# Reading a nanobody's interface with a glycoside hydrolase

The starting design is a nanobody modelled against a glycoside hydrolase from a Verrucomicrobiota bacterium, which it meets mainly through its CDR1 and CDR3 loops.

Target sequence, possibly one domain of the protein: MKKNITRETNQQSAAGDQLLTSPVRFEFESATAKAVGVAGTFNEWDPSVAGMHPDGEGRWVRELILPPGTYEYRFVVDGEWADDPRAIESTENPFGGRNAVLKVAAPTCDR

Starting nanobody: QVQLVESGGGLVQTGGSLRLSCAASGRYFRIFSMGWFRQAPGKEREFVSSISALDGSTFYANSVKGRFTISRDNAKNTVYLQMNSLKAEDTAVYYCAADPRLTEPIISEEDVDYWGQGTQVTVSS

Co-folded model of the target and the binder:
């Protein structure tokens, strides 16, 4: 998908604000999960700071401000690591699963 | 690809102290519950202690409770076992153990996905 690549990015070139990052939205669908989190390279794979919020529709959501770069992540669902089934790009991990790959582009003026 | 490397073993007198370290290579240290097992000559490998990845809860075998303390330093990708009041019965090869489950404590060998090579601890009078 294009939410982190196709940006109607306003150039927010106010004085002193040289680099803008768009929020990244993580979503996980489960009607039965009691707790969901997202952990990855952006938080050193730390599951304890990873909580996501239920939106009342069987979805769990979290927005993070991430600098431009390439990140890897998985979900933590009721205390168990889980792949993102909707990941467009992923790589194998040493645990028999896959890390989702997320690329956050730098803001551009050619939107 | 997790590699576990133990260090800090050696010869120590009864009543003495020793601190074992286990350094984990790779970028996944935070996902692992970590633990220590030991194997004395002629015996099966037995659980010593573990620490949970999720909340830092610690678990100890009854034979070491009050004498050993497990801890982890996430900045150094290292888990430690502080062993105090050592006894001859603590003589063993000590193994670092890792498992990516978050809610299940490491308390037996079947909980362990990755093992270190081991470090010898010898307690003498």
């Amino acid at each position: 998908m294009k939410k982190n690549i196709t940006r109607e990015t306003n150039q927010q070139s106010a004085a002193g604000d040289q680099l803008l990052t768009s929020p990244v939205r993580f979503e996980f669908e489960s009607a039965t999960a009691k707790a969901v989190g997202v952990a990855g390279t952006f938080n050193e794979w730390d599951p304890s700071v990873a909580g996501m919020h239920p939106d009342g529709e069987g979805r769990w959501v979290r927005e993070l401000i991430l600098p431009p770069g390439t990140y890897e992540y998985r979900f933590v669902v009721d205390g168990e690591w889980a792949d993102d089934p909707r990941a467009i790009e992923s790589t194998e991990n040493p645990f028999g699963g896959r890390n989702a790959v997320l690329k956050v582009a730098a803001p551009t003026c050619d939107r | 690809q997790v590699q576990l490397v133990e260090s800090g073993g050696g010869l120590v007198q009864t009543g003495g102290s020793l601190r074992l370290s286990c350094a984990a290579s790779g970028r996944y240290f935070r996902i692992f519950s970590m633990g220590w097992f030991r194997q004395a000559p002629g015996k099966e490998r037995e659980f010593v202690s573990s620490i949970s990845a999720l909340d830092g809860s610690t678990f100890y075998a009854n034979s070491v409770k009050g004498r050993f303390t497990i801890s982890r330093d996430n900045a150094k990708n290292t888990v430690y076992l502080q062993m105090n009041s050592l006894k001859a019965e603590d003589t063993a090869v000590y193994y670092c153990a890792a498992d990516p489950r978050l809610t299940e404590p490491i308390i037996s060998e079947e909980d362990v996905d990755y093992w270190g090579q081991g470090t010898q601890v010898t307690v003498s009078s």

Numbering runs sequentially along each chain and follows no antibody scheme. In CDR1, the binder's Tyr28, Ile31 and Phe32 cover an aromatic patch formed by target Trp45, Trp81 and Phe95, while its Arg27 and Arg30 pair with acidic side chains. CDR3 lies against the target's Gly79, Trp81 and Phe95.

Every structure and binding outcome here comes from computation, with no experiment behind it. Each variant mutates the running best, which at first is the starting nanobody.

## The aromatic patch and its surroundings

Binder Tyr28 rests against target Trp45, Pro94 and Phe95 and hydrogen-bonds to Asn99. What happens with p.Tyr28Val?

Prediction: Binding is weaker, and the starting design remains the running best. The variant has no reliable placement on the target. Valine probably cannot span the patch, and it has no hydroxyl to offer Asn99.

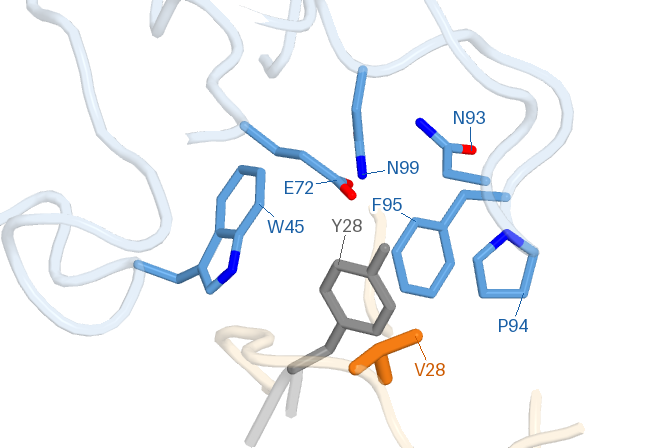
The p.Tyr28Val variant is laid onto the earlier pose, with the old side chain gray, the new one orange, and target residues including Trp45, Pro94, Phe95 and Asn99 blue. Throughout, dashed lines are the polar contacts of just the one model drawn; the text counts only contacts that most of the models share.

Binder Arg30 lies against target Glu44 and forms a salt bridge with Asp46, while binder Leu102 nestles among target Pro47, Val76, Gly79 and Trp81. How does p.Arg30His + p.Leu102Ile fare?

Prediction: The pair gives weaker computed binding and is dropped. Its position on the target is uncertain. Mostly neutral histidine may lose the salt bridge, and isoleucine's earlier branch may fit poorly, but their effects cannot be separated.

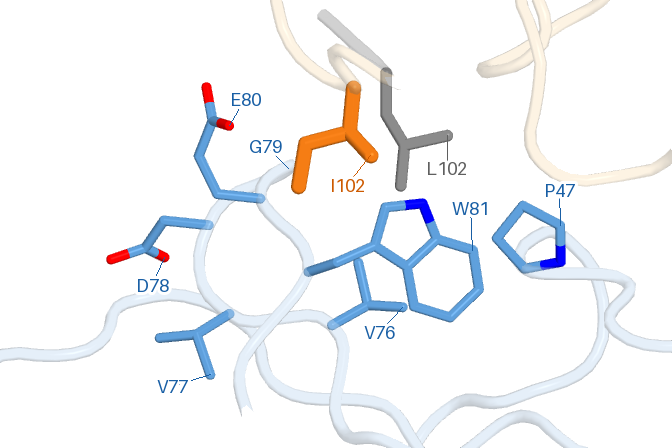
The p.Leu102Ile mutation is overlaid on the earlier pose near target Pro47, Val76, Gly79 and Trp81.

In CDR2, Leu54 only grazes target Pro47 and Ser48, and in CDR3, Thr103 leans on target Gly79. What would you expect from p.Leu54Tyr + p.Thr103Glu?

Prediction: Modelled binding weakens, so neither mutation is kept. No dependable arrangement emerges. The glutamate might be repelled by target Asp78 and Glu80, though the bulkier tyrosine could also be responsible.

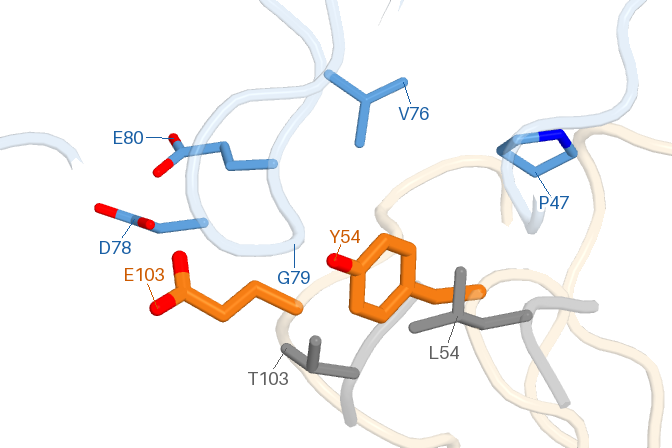
The p.Leu54Tyr + p.Thr103Glu variant appears with target Pro47, Asp78, Gly79 and Glu80.

Leucine reaches farther than valine. How does p.Tyr28Leu do where the binder's tyrosine meets target Trp45, Pro94, Phe95 and Asn99?

Prediction: Binding comes out weaker than for the running best, and Tyr28 stays. The nanobody again cannot be placed with confidence. Hydrophobic character alone seems insufficient here, which points to a need for the flat ring, its hydroxyl or both.

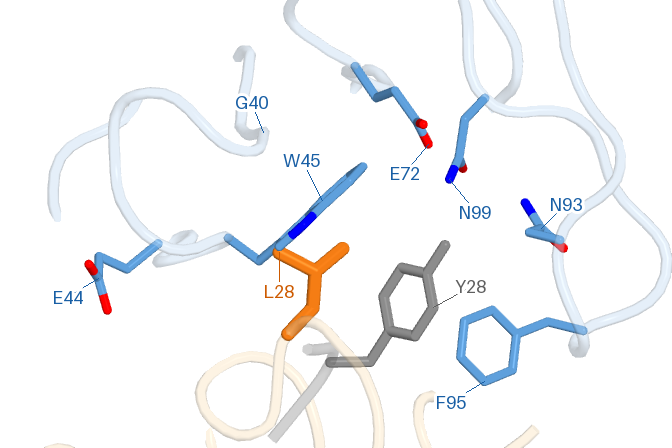
The p.Tyr28Leu variant is superimposed on the earlier pose beside target Trp45, Phe95 and Asn99.

Binder Asp113, in CDR3, makes no consistent contact with the target. What does removing its charge with p.Asp113Ala do?

Prediction: Binding is about the same, and the running best keeps its aspartate. Alanine has no regular target partner either, which probably explains the indifference.

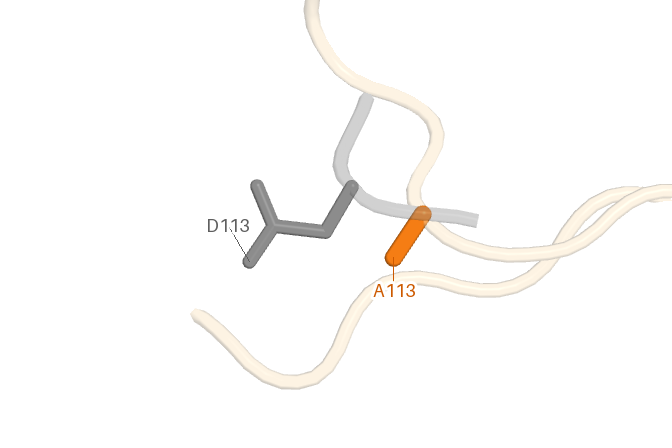
The p.Asp113Ala site has no target residue near enough to draw.

Glutamine is roughly leucine's size but ends in an amide. What follows from p.Leu102Gln, where the binder touches target Pro47, Val76, Gly79 and Trp81?

Prediction: Weaker binding is expected, so Leu102 remains. The variant settles into no trustworthy pose. Burying an amide against this largely nonpolar surface would probably cost hydrogen bonds to water without replacing them.

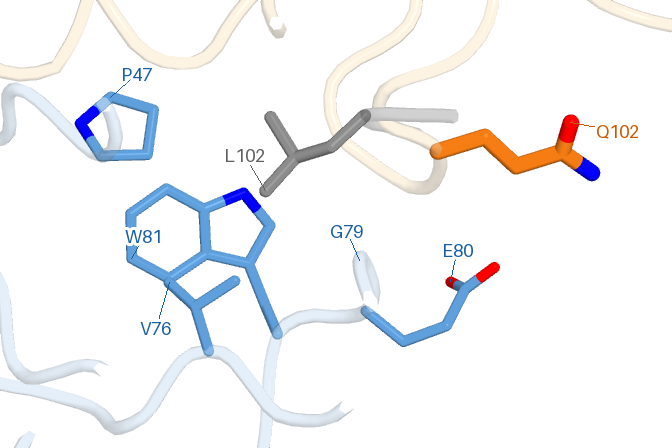
The p.Leu102Gln variant is set on the earlier pose among target Pro47, Val76, Gly79 and Trp81.

Binder Phe32 sits against target Phe95. How does the interface respond to p.Phe32Ile?

Prediction: The mutation weakens computed binding and is set aside. The bound geometry is unresolved, but a shorter, branched side chain plausibly cannot reproduce the contact between aromatic rings.

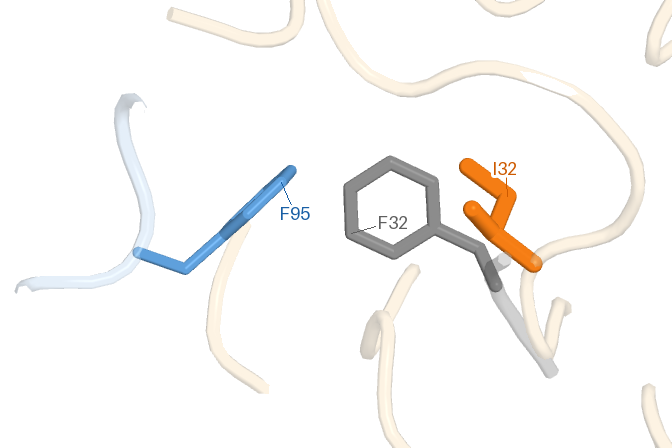
The p.Phe32Ile variant is laid over the earlier pose next to target Phe95.

## CDR1 and the target's tryptophans

Binder Arg27 forms a salt bridge with target Glu72, and binder Ile31 touches target Trp45, Trp81 and Phe95. Where does p.Arg27Pro + p.Ile31Tyr lead?

Prediction: Binding is stronger, and this variant becomes the running best. Pro27 gives up the salt bridge and merely brushes target Glu44 and Trp45. Tyr31 keeps the aromatic neighbours, adding a hydrogen bond to target Arg74 and a backbone hydrogen bond to Trp81. Those bonds may outweigh the lost charge pair, and proline may stiffen the loop, but neither mutation can take sole credit.

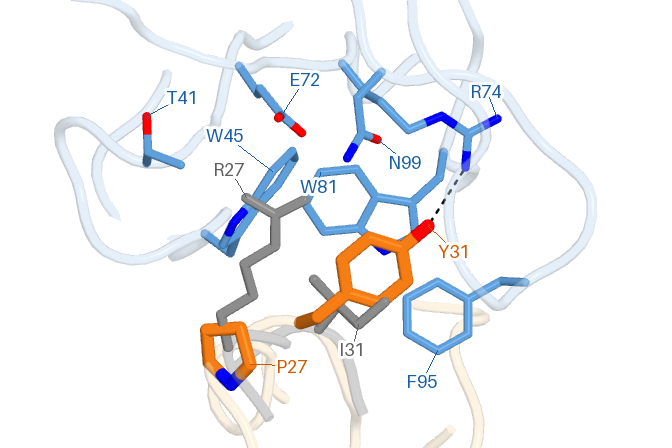
The p.Arg27Pro + p.Ile31Tyr variant is shown with target Trp45, Glu72, Arg74, Trp81 and Phe95.

Binder Tyr31 now engages target Trp45, Arg74, Trp81 and Phe95, and binder Tyr114 also rests on Phe95. What comes of p.Tyr31Asn + p.Tyr114Trp?

Prediction: Modelled binding is far weaker, and both tyrosines stay. No convincing complex forms. Asparagine probably leaves the aromatic patch underfilled, while tryptophan may crowd Phe95, and either could contribute.

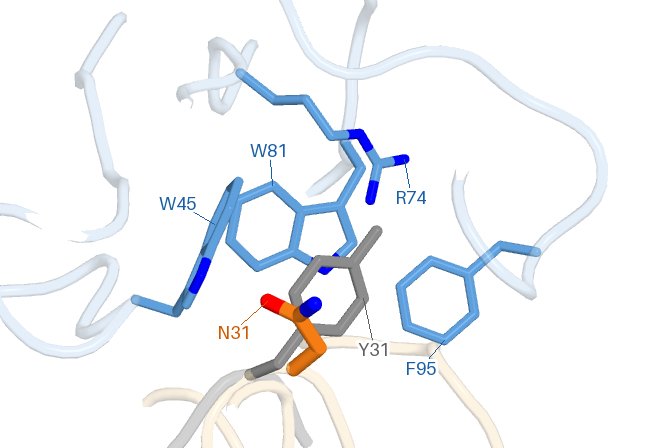
The p.Tyr31Asn mutation is drawn with target Trp45, Arg74, Trp81 and Phe95.

Binder Tyr31 reaches across the aromatic patch to the target's positively charged Arg74. What if p.Tyr31Asp puts a negative charge at this position?

Prediction: Far weaker binding results, leaving the running best unchanged. The variant lacks a reliable pose. Aspartate is probably too short to reach Arg74, so its charge would be stranded among the rings.

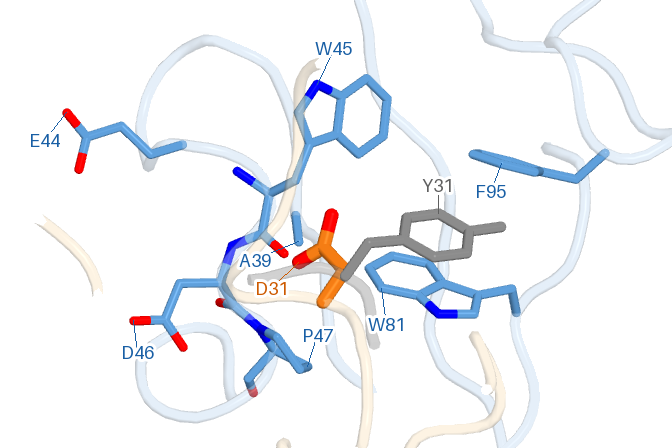
The p.Tyr31Asp variant is overlaid on the earlier pose near target Trp45, Trp81 and Phe95.

Now keep the binder ring that meets target Trp45, Trp81 and Phe95, and remove only its hydroxyl. How does p.Tyr31Phe compare?

Prediction: Computed binding is again far weaker, and Tyr31 is retained. Even with the ring, the nanobody's placement is uncertain, suggesting that the hydrogen bond to target Arg74 matters. Ile31 manages without it in the starting design, so the need may be specific to a ring here or to the loop carrying Pro27.

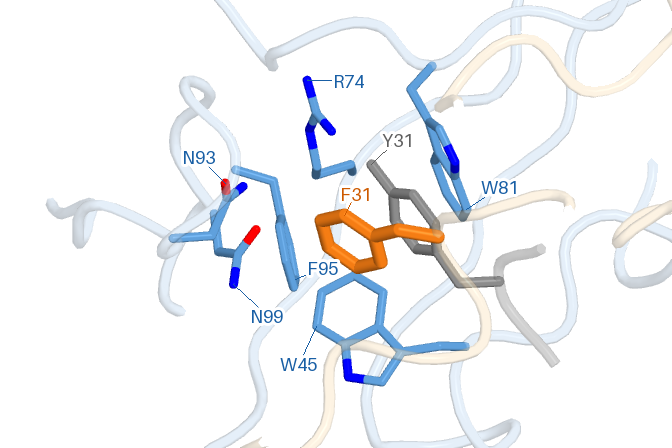
The p.Tyr31Phe mutation appears beside target Trp45, Arg74, Trp81 and Phe95.

## CDR3 and the target loop around Gly79

Binder Thr103 touches target Gly79, which lies between the acidic Asp78 and Glu80. What is the effect of p.Thr103Asn?

Prediction: The variant shows stronger modelled binding and takes over as the running best. Asn103 still lies against Gly79, and their backbones now share a hydrogen bond. Asparagine tolerates backbone shapes that threonine disfavors, which may let the loops align.

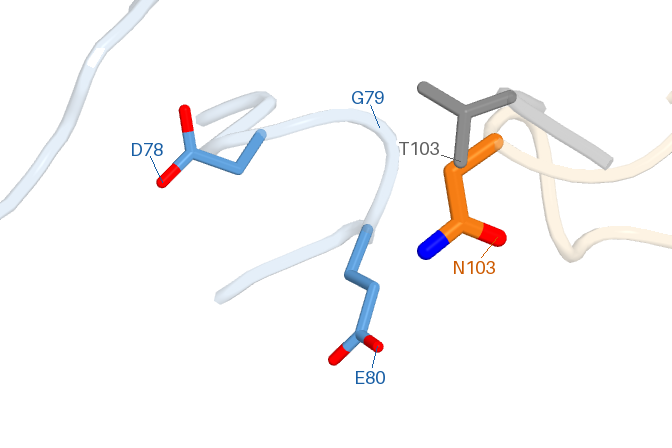
The p.Thr103Asn mutation is shown with target Asp78, Gly79 and Glu80.

Neither Met34 in CDR1 nor Glu104 in CDR3 touches the target consistently. What do you expect of p.Met34Phe + p.Glu104Ile?

Prediction: Binding is far stronger, and both mutations join the running best. Neither new side chain makes a lasting target contact. Elsewhere, binder Asn103 gains a hydrogen bond to target Glu80, and binder Leu102 loses touch with target Val76. Phe34 might adjust the packing beneath the loops, and removing Glu104 might ease repulsion from the acidic target surface. The contacts alone do not explain so large a gain.

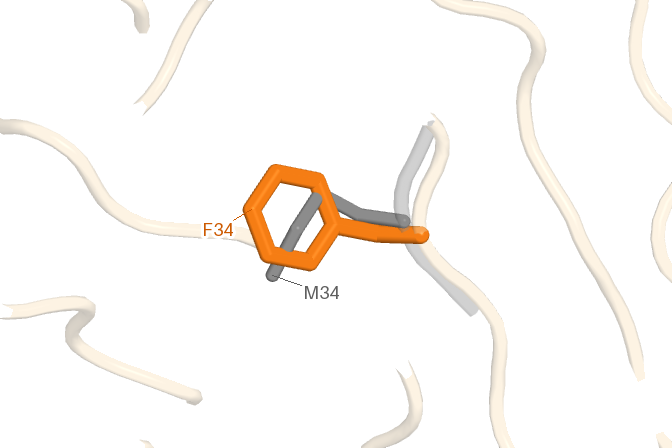
The p.Met34Phe mutation is shown with no target residue close enough to include.

## Along CDR1 and CDR2

Binder Ser33 has no persistent partner on the target. How does p.Ser33Asn turn out?

Prediction: Stronger binding is computed, making this the running best. Asn33 has no persistent partner either, so the contacts offer no explanation. An indirect effect on loop shape is possible.

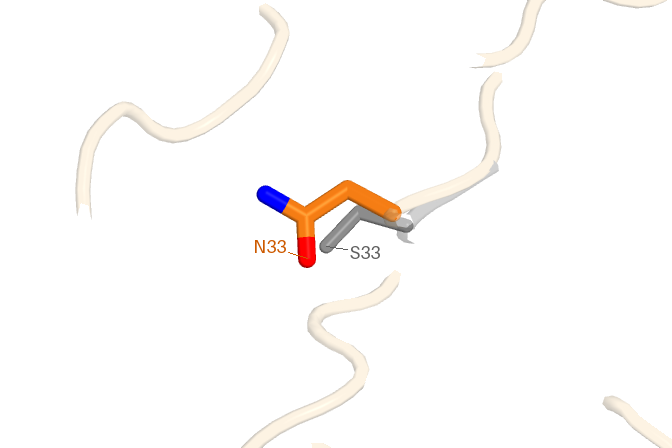
The p.Ser33Asn site is pictured with no target residue within drawing range.

Binder Tyr28 still contacts target Trp45, Pro94 and Phe95 and hydrogen-bonds to Asn99. In this background, what does p.Tyr28Glu do?

Prediction: Expected binding becomes far weaker, and the mutation is discarded. No credible pose is found. Glutamate can accept hydrogen bonds, but like valine and leucine it lacks a ring, and its charge probably suits this patch poorly.

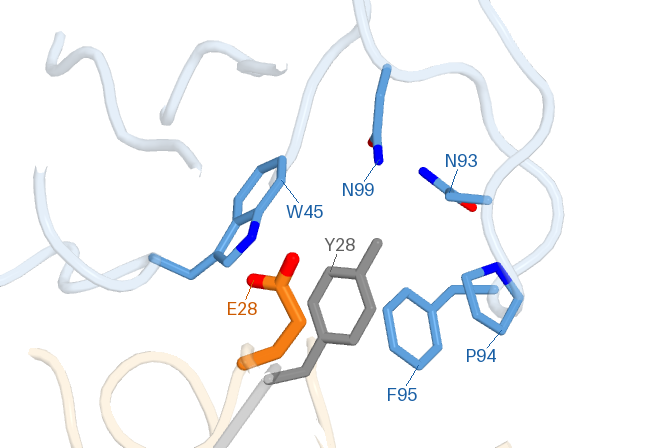
The p.Tyr28Glu variant is placed on the earlier pose by target Trp45, Pro94, Phe95 and Asn99.

Binder Ala53 makes only glancing contact with target Pro47 and Ser48. What happens when p.Ala53Ile enlarges it?

Prediction: Binding is essentially unchanged, so Ala53 stays. Ile53 does settle against target Pro47, but binder Arg30 loses a salt bridge that it makes with target Glu44 in the running best. The gain and loss may cancel.

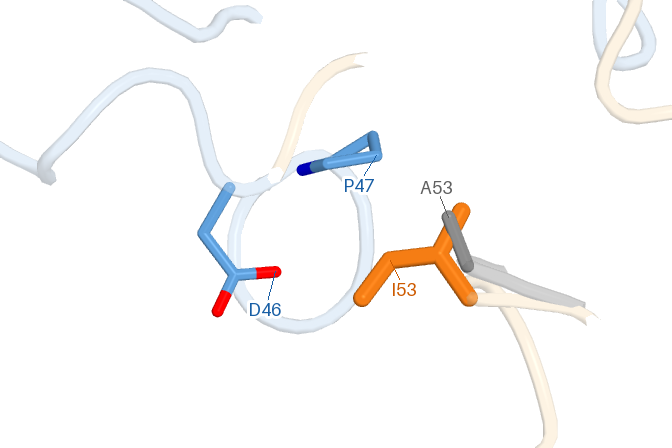
The p.Ala53Ile mutation is drawn beside target Asp46 and Pro47.

## The interface as a whole

The best design overall carries p.Arg27Pro + p.Ile31Tyr + p.Ser33Asn + p.Met34Phe + p.Thr103Asn + p.Glu104Ile. Its predicted binding is far stronger than the starting design's, and its interface is modelled with confidence.

Final nanobody: QVQLVESGGGLVQTGGSLRLSCAASGPYFRYFNFGWFRQAPGKEREFVSSISALDGSTFYANSVKGRFTISRDNAKNTVYLQMNSLKAEDTAVYYCAADPRLNIPIISEEDVDYWGQGTQVTVSS

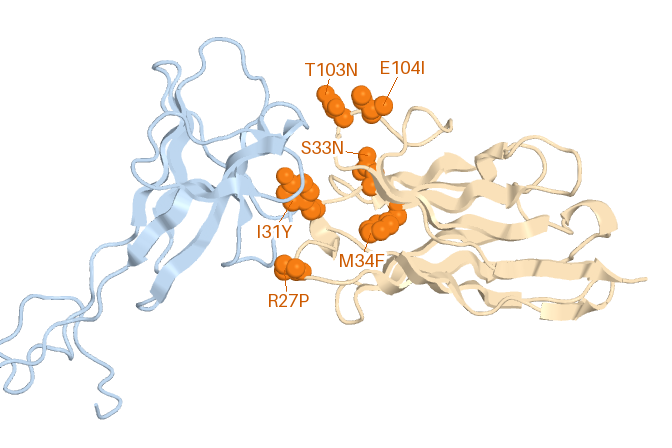
The final complex shows the target in pale blue and the binder in pale orange, with side chains that differ from the start as orange spheres.

The predictions favor aromatic side chains against the target's Trp45, Trp81 and Phe95. Tyrosine suits binder positions 28 and 31, where it combines ring packing with hydrogen bonds to target Asn99 and Arg74, respectively. Phenylalanine suits position 32, joining binder Val2 and Tyr114 around target Phe95.

In CDR3, they favor nonpolar leucine at 102, against target Pro47, Gly79 and Trp81, and neutral asparagine at 103, which hydrogen-bonds along target Asp78 to Glu80. Binder Arg30 complements target Glu44 and Asp46, and binder Leu54 rests on target Pro47, although neither is tested alone. Away from direct contact, the binder's Asn33 and its pairing of Phe34 with Ile104 are also worth keeping.

The predictions argue against aliphatic replacements at binder positions 28 and 32, acidic side chains at 28 and 31, removal of the Tyr31 hydroxyl, and a polar amide at 102. More tentatively, since the evidence comes from paired mutations, they disfavor negative charge at binder positions 103 and 104, in the part of CDR3 that approaches target Asp78 and Glu80.